# Editing a nanobody against a surface-adhesin E family protein

The target was a surface-adhesin E family protein from the Burkholderia cepacia complex.

Target sequence: MSLLSMACLAEGQELFQLSNSGQQQRYLDVDSVKRLEDEQVDFAIRQISSRGYRPATASERVAISATEYVVDCRRNRWKSVKIRYITDEGKDVGHADVPAPDRTWNDIAPGGELETVRNKLCATG

Starting nanobody, numbered sequentially along the chain: QVQLQESGGGLVQAGGSLRLSCAASERTSGFSGFGWFRQGPGKEREFAAAIGVIDSSTYYADSVKGRFTISRDNDKNTVYLQMNSLKPDDTAVYYCAATSWENHPLYDDAEEYDYWGQGTQVTVSS

In silico complex, binder last:
């Protein structure tokens, strides 16, 4: 464990762990969940990588990204919307919007993280 | 389940060009990134190029920067590697790789890629 993880998670976050490969940890950001019309839900997944990198749209090396997704609970599909890049101190240093041609729906794969998120967030019973 | 198939390899003279294609069995927007790796005779596999799906960022090894261009066409489920100004040192088997949306690729690290193609041979003669 490192101070990096604590700093990056400081601001008002309730996180649900999705995976931990040792190199990367992925969490559903529970506080990011917004319910939309048409049985859709908007949320962020945070990824913490043990190795820093510099995306083209970030001004500094980062170890954390937050990717925004929408899940369509009715049709069992997902799309990505944008990604934000965050330093180990919690500073937002870049972002990218998913280009319009790529904002298309994808089926939720069995056994994947989005199936887990759908099951957690799309409970209607 | 996910399948990647490279094509477009072959024999080319130094200074020539080739375009490699990687056909994915699913839409490319269903992945978080794609990479091209290559393995020359008697060498370890090395990174050549990568593209992030979400942010459309591209990354290149220094040895190919300025000569190679990676791109993708979501409608055709295909990733491309345009290779220009080819040199004998570019001779290698070229592999397409993809990572599931569950990983953000550390673009130059082969261990971050979940799916791999069979490879296509590129041979550059002097």
């Amino acid at each position: 464990m490192s101070l990096l993880s604590m700093a990056c998670l400081a601001e008002g976050q309730e996180l649900f762990q999705l995976s931990n490969s040792g190199q990367q940890q992925r969490y559903l950001d529970v506080d990011s969940v917004k319910r939309l019309e048409d049985e859709q839900v908007d949320f962020a997944i945070r990824q913490i990588s043990s190795r820093g990198y510099r995306p083209a749209t970030a001004s500094e090396r980062v170890a954390i990204s937050a990717t925004e997704y929408v899940v369509d609970c009715r049709r069992n599909r997902w799309k990505s919307v944008k990604i934000r890049y965050i330093t180990d101190e919690g500073k937002d240093v870049g972002h990218a919007d998913v280009p319009a041609p790529d904002r298309t729906w994808n089926d939720i794969a069995p056994g994947g993280e989005l199936e887990t998120v759908r099951n957690k967030l799309c409970a209607t019973g | 389940q996910v399948q990647l198939q490279e094509s477009g390899g072959g024999l080319v003279q130094a200074g020539g060009s080739l375009r490699l294609s990687c056909a994915a069995s699913e839409r490319t927007s269903g992945f978080s990134g794609f990479g091209w790796f290559r393995q020359g005779p008697g060498k370890e596999r090395e990174f050549a190029a990568a593209i992030g799906v979400i942010d459309s960022s591209t990354y290149y090894a220094d040895s190919v920067k300025g000569r190679f261009t990676i791109s993708r066409d979501n409608d055709k489920n295909t990733v491309y590697l345009q290779m220009n100004s080819l040199k004998p040192d570019d001779t290698a088997v070229y592999y397409c790789a993809a990572t599931s949306w569950e990983n953000h690729p550390l673009y130059d690290d082969a261990e971050e890629y979940d799916y791999w193609g069979q490879g296509t041979q590129v041979t550059v003669s002097s």

All structures and binding effects described here were predicted by computation, not measured.

## Step 1: E102L and D109Y

Together, the CDR3 edits E102L and D109Y were predicted to be helpful. E102 had only grazed target R26 and Q47, whereas leucine rested against target Y69. D109 had lacked a steady partner, and tyrosine reached target Q23. Trading poorly engaged charges for side chains that pack probably helped, though neither edit was tested alone. Both entered the working design.

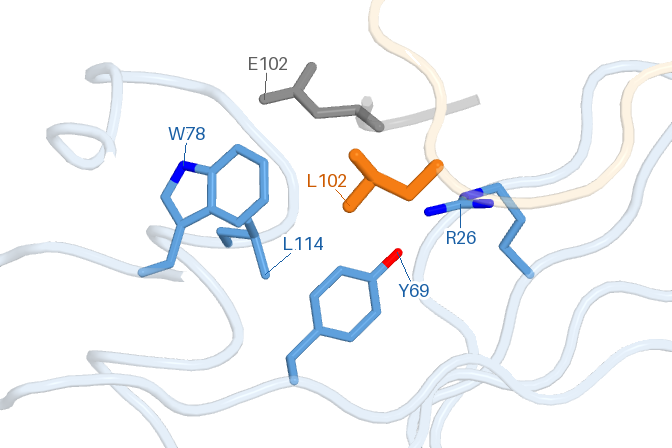
E102L is shown with the old side chain in gray, the new in orange, and target R26, Y69, W78 and L114 in blue. Here and below, any dashes link polar atoms that lie close in one sampled model; the description keeps to bonds found in a majority of the models.

## Step 2: L106Y

L106Y, in CDR3, left predicted affinity about level. Tyrosine kept leucine's contacts with target Q23, S49 and R51 and added hydrogen bonds to target S50 and R51. However, binder L102 left target Y69 and binder N103 lost its bond to target S65, perhaps cancelling the gain. Leucine stayed.

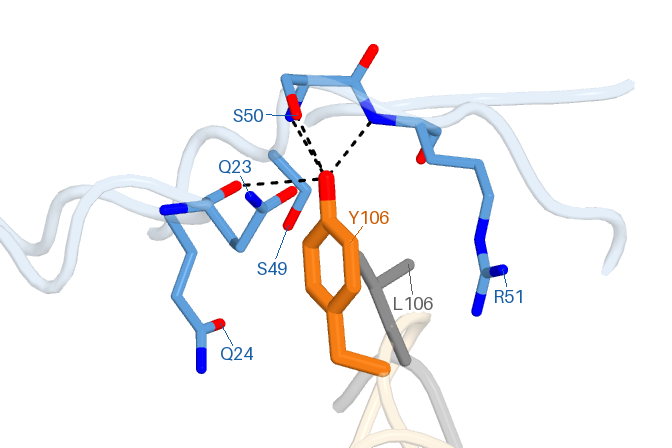
L106Y is shown with target Q23, Q24, S49, S50 and R51.

## Step 3: W101P

With W101P in CDR3, predicted affinity rose sharply. In the working design, the bulky tryptophan had merely brushed target R26. Proline settled against the hydrophobic target residues W78 and L114, while binder N103 gained a hydrogen bond to target R26 and binder H104 met target I83. Proline's compact ring may have both fitted this patch and held the loop in a useful shape. The edit was kept.

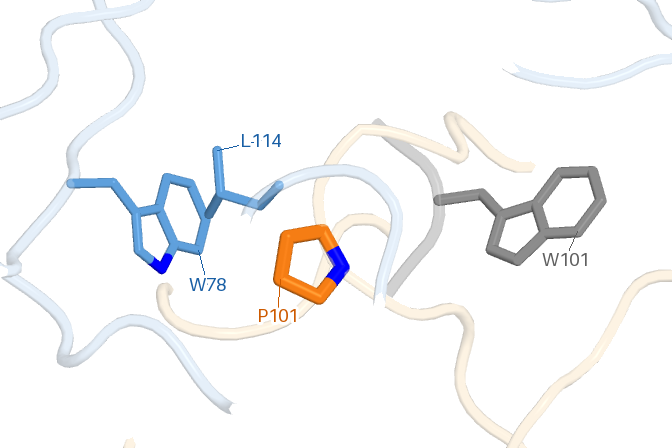
W101P is shown beside target W78 and L114.

## Step 4: P105G

P105G, further along CDR3, was predicted to be helpful. This proline had made no lasting contact. The backbones of the new glycine and its neighbor H104 both formed hydrogen bonds to target Q24. Glycine restores a backbone NH and permits turns that proline forbids, which plausibly let the loop approach. It joined the working design.

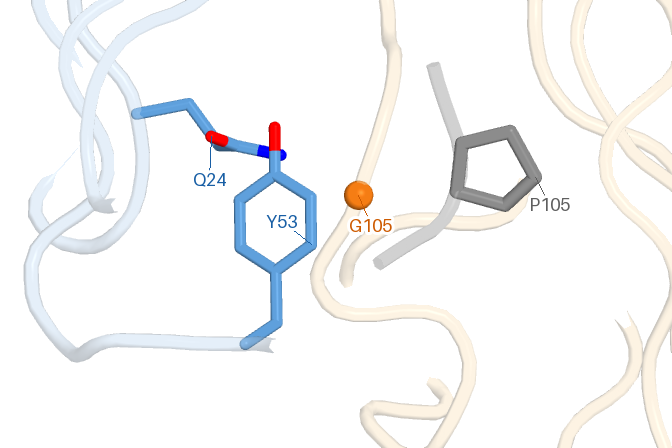
P105G is shown near target Q24 and Y53.

## Step 5: D55Y

The CDR2 edit D55Y made predicted affinity fall steeply. Like aspartate, tyrosine hydrogen-bonded to target Y85, and it also lay against target T57, I83 and A96. Yet binder I54 lost target S80, and binder S57 and H104 lost bonds to target A56 and Q24, respectively. The large ring may have displaced better interactions than it supplied. Aspartate was retained.

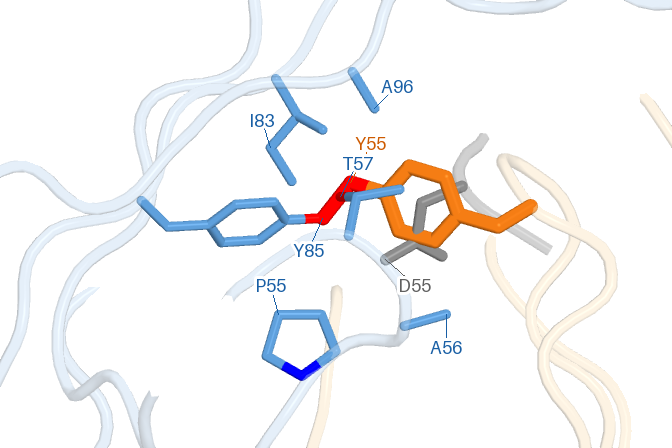
D55Y is shown among target P55, A56, T57, I83, Y85 and A96.

## Step 6: L106Y and A110E

Pairing L106Y with A110E in CDR3 was predicted to be harmless, with no clear benefit. Tyrosine extended leucine's footprint and hydrogen-bonded to the target backbone from S49 to G52, but binder G105 lost its bond to target Q24. Neither residue at binder position 110 engaged the target. Tyrosine again seemed to exchange one interaction for another, and neither edit was kept.

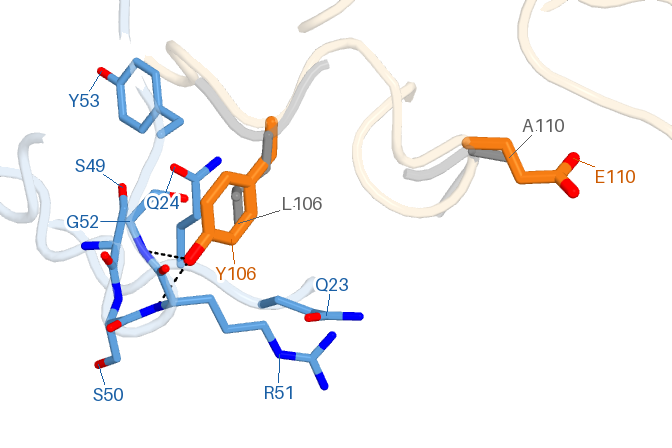
L106Y and A110E are shown with target Q23, Q24 and S49 through Y53.

## Step 7: D108G and Y109Q

After the CDR3 edits D108G and Y109Q, predicted affinity hardly moved. Glycine gave up the salt bridge to target R51, and glutamine only skimmed target Q23 and R51, where tyrosine had been well seated. Those contacts may have been worth little, or a new bond from binder R27 to target T104 may have compensated. The working design was unchanged.

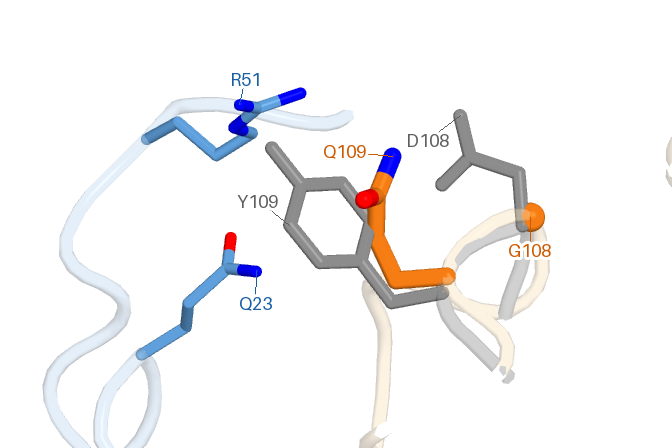
D108G and Y109Q are shown beside target Q23 and R51.

## Step 8: G105I

G105I, in CDR3, was predicted to be harmful. Isoleucine found no stable partner, the backbone bonds from binder positions 104 and 105 to target Q24 disappeared, and binder H104 lost its bond to target Y69. Like proline, branched isoleucine restricts the backbone, suggesting that this turn needed glycine's freedom or small size. Glycine stayed.

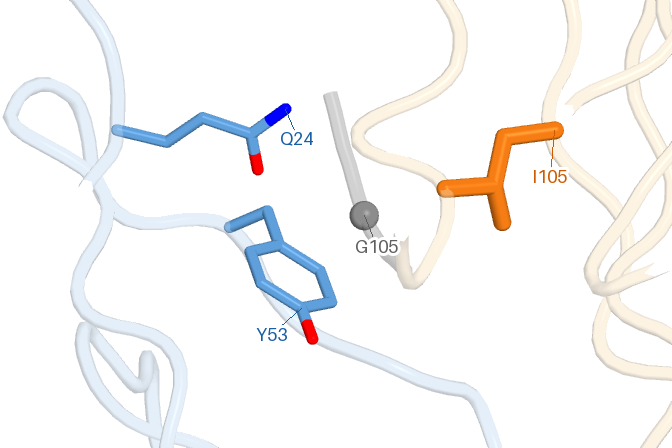
G105I is shown near target Q24 and Y53.

## Step 9: L102F

With L102F in CDR3, predicted affinity held steady. Leucine had nestled among target I45, Y69, E113 and L114. Phenylalanine kept those neighbors and also reached target L18, F43 and V117. This largely hydrophobic pocket apparently had room for a ring without rewarding the extra bulk, so leucine remained.

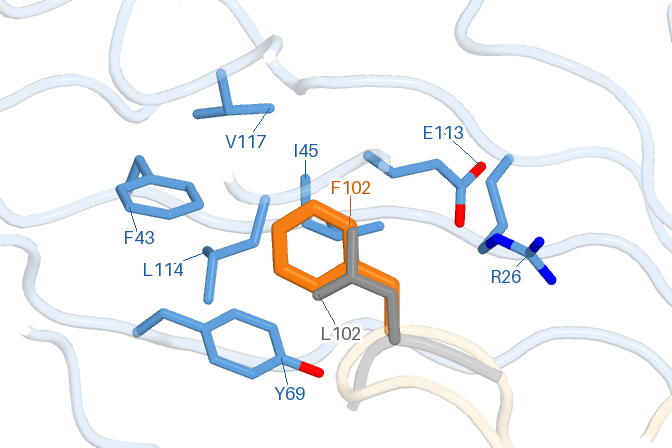
L102F is shown among target R26, F43, I45, Y69, E113, L114 and V117.

## Step 10: L102K

At the same position, L102K was predicted to be very harmful. Lysine abandoned leucine's pocket contacts and lay against target R26, bonding to it through the binder backbone. Binder N103 lost its own hold on that arginine. Burying a charge among nonpolar side chains is costly, which probably explains why lysine failed to fill the pocket. The edit was discarded.

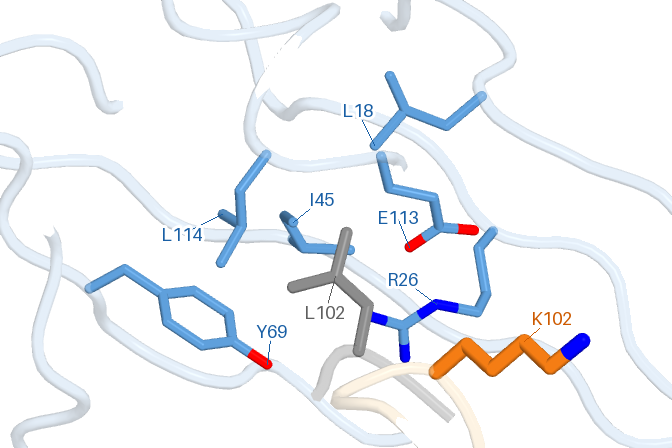
L102K is shown with target L18, R26, I45, Y69, E113 and L114.

## Step 11: P101D and Y109D

When P101D and Y109D were made in CDR3, predicted affinity fell sharply. Proline's contacts with target W78 and L114 gave way to a negative charge close to target E113, and aspartate at 109 lost tyrosine's hold on target Q23 and R51. The nanobody also shifted on the target. Repulsion and lost packing were likely causes, though the edits' shares could not be separated. Both were dropped.

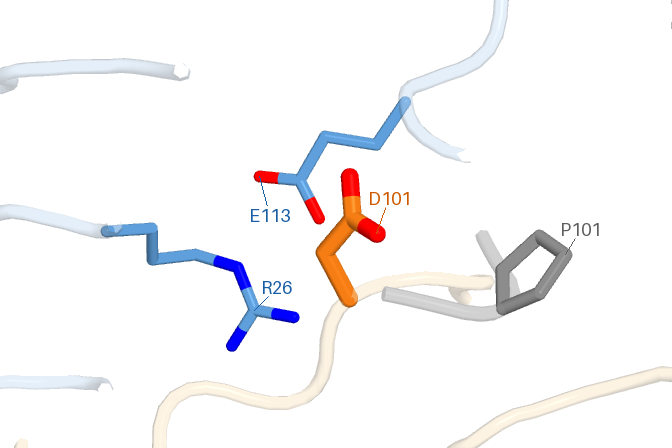
P101D is shown beside target R26 and E113.

## Step 12: D55I and H104L

D55I in CDR2, combined with H104L in CDR3, was predicted to be strongly harmful. Isoleucine touched target Y53 and I83 but lost aspartate's bond to target Y85. Leucine held on to target Q47 while losing histidine's contacts with target Q24, T67, Y69 and I83. Nonpolar side chains cannot replace hydrogen-bonding groups, so either edit could have been responsible. Neither was kept.

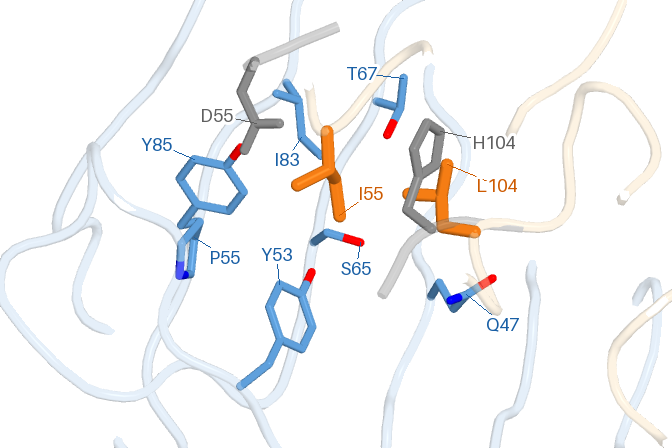
D55I and H104L are shown with target Q47, Y53, T67, I83 and Y85.

## Step 13: S29L

The CDR1 edit S29L made little difference to predicted affinity. Serine had touched target D102 and hydrogen-bonded to target T104, whereas leucine lay against target D107 and A109. Binder T28 gained bonds to target D107, but some CDR2 and CDR3 contacts lapsed. CDR1 seemed to have another, comparable way to sit. Serine stayed.

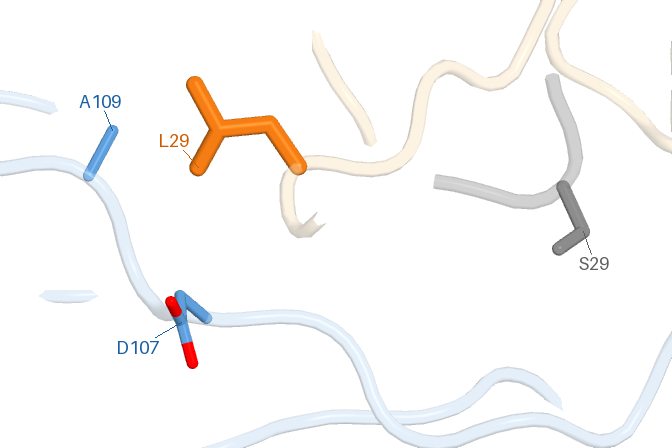
S29L is shown near target D107 and A109.

## Step 14: S57K

With S57K in CDR2, predicted affinity fell. Serine's hydrogen bond to the backbone of target A56 was replaced by lysine leaning on target P55 and A56. A short hydroxyl side chain probably suited this stretch of backbone better than a long, flexible one. The edit was set aside.

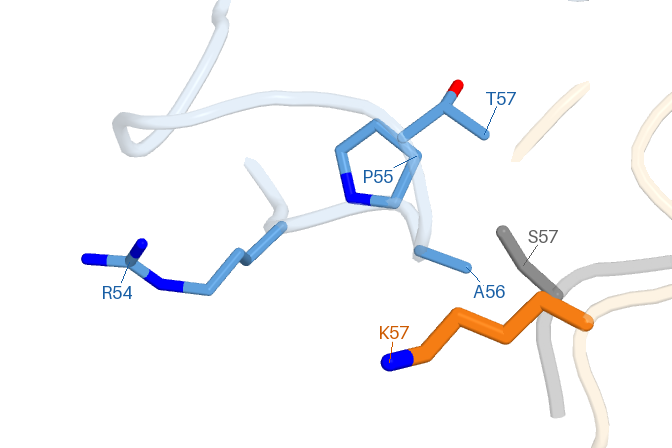
S57K is shown beside target R54, P55, A56 and T57.

## Step 15: P101Q

P101Q, in CDR3, was predicted to be highly harmful. Glutamine met target R26 and hydrogen-bonded to target E113, but gave up proline's contacts with target Y69, W78 and L114. Binder L102 also lost target I45 and Y69. Since glutamine is uncharged, this suggested that proline offered fit and loop shape beyond simply avoiding repulsion. Proline was retained.

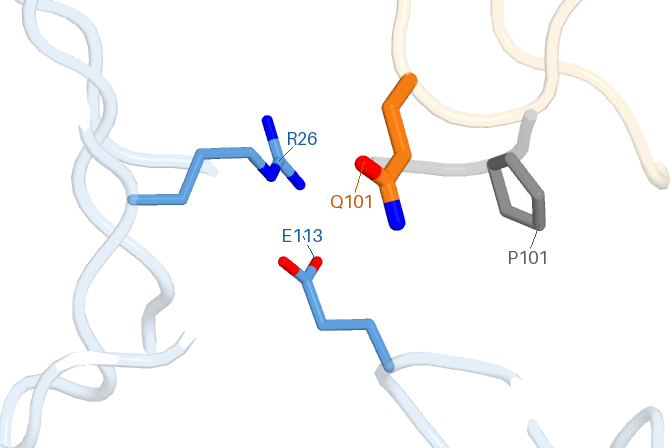
P101Q is shown with target R26 and E113.

## Step 16: Y59N and L106Q

Y59N in CDR2 and L106Q in CDR3 together made predicted affinity fall. Position 59 lost only glancing contacts with target Y53, R54 and P55. Glutamine at 106 touched target Y53 instead of leucine's partners, target Q23, Q24, S49 and R51. That larger loss made L106Q the likelier cause, although it was not isolated. Both edits were dropped.

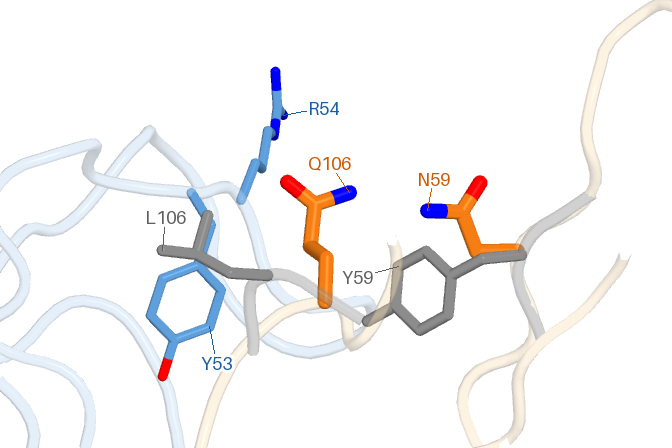
Y59N and L106Q are shown near target Y53 and R54.

## Step 17: L102Y

L102Y, in CDR3, was predicted to be harmless but no improvement. Tyrosine kept leucine's contacts with target E113 and L114, exchanged target I45 and Y69 for R26 and G112, and hydrogen-bonded to the backbone of target E113. As with phenylalanine, an uncharged ring appeared to be an adequate substitute. The working design kept leucine.

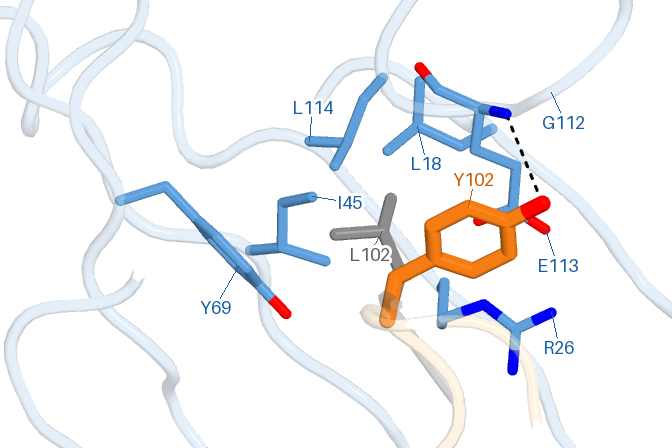
L102Y is shown among target L18, R26, I45, Y69, G112, E113 and L114.

## Step 18: E111D

E111D, late in CDR3, left predicted affinity essentially unchanged. Neither acid engaged the target steadily, and the charge was preserved, which probably explains the indifference. Binder E112 gained a bond to target Q24 as binder G105 lost its own. The edit was not carried forward.

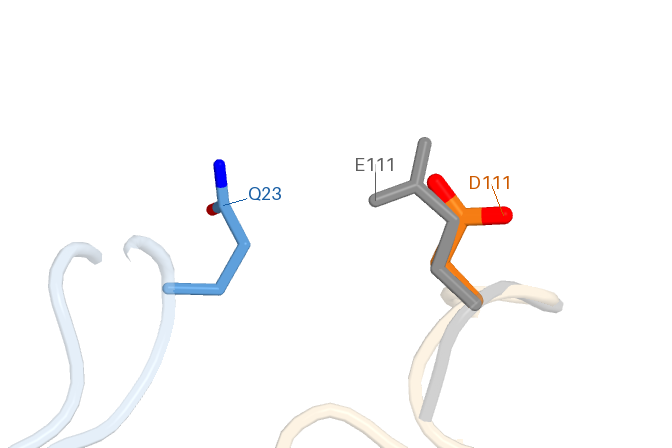
E111D is shown with target Q23.

## What this target wants from a binder

The best design carried W101P, E102L, P105G and D109Y. Its predicted affinity was far above the starting nanobody's, and its interface was modelled with confidence.

Final sequence: QVQLQESGGGLVQAGGSLRLSCAASERTSGFSGFGWFRQGPGKEREFAAAIGVIDSSTYYADSVKGRFTISRDNDKNTVYLQMNSLKPDDTAVYYCAATSPLNHGLYDYAEEYDYWGQGTQVTVSS

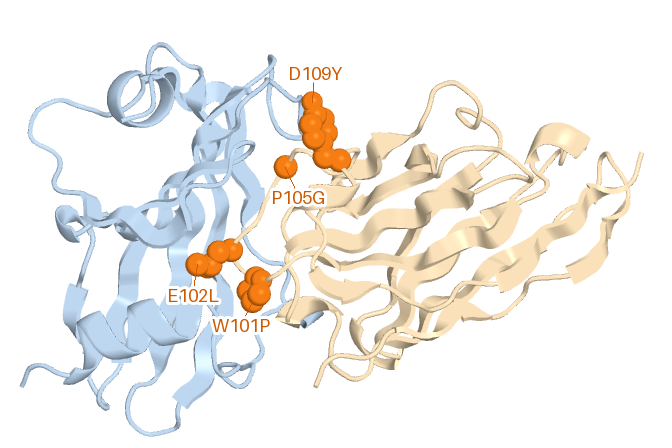
The final complex is shown with the target in pale blue, the binder in pale orange and the changed side chains as orange spheres.

The predictions favored an interface built around binder CDR3 positions 101 to 106. They preferred proline at 101 against target W78 and L114, leucine or an aromatic residue at 102 near target L114, and glycine at 105 for backbone bonding to target Q24. Leucine and tyrosine served about equally at 106. Binder N103 and H104 supplied hydrogen bonds, though neither was edited alone.

In CDR2, the predictions favored the short polar side chains of D55 and S57, facing target Y85 and A56. Binder positions 29 and 108 to 111 appeared more tolerant.

They disfavored polar or charged replacements at binder position 101, charge at 102, a rigid or branched residue at 105, and bulk at 55 or 57. Extra contacts tended to bring no predicted gain when they disturbed those already in place.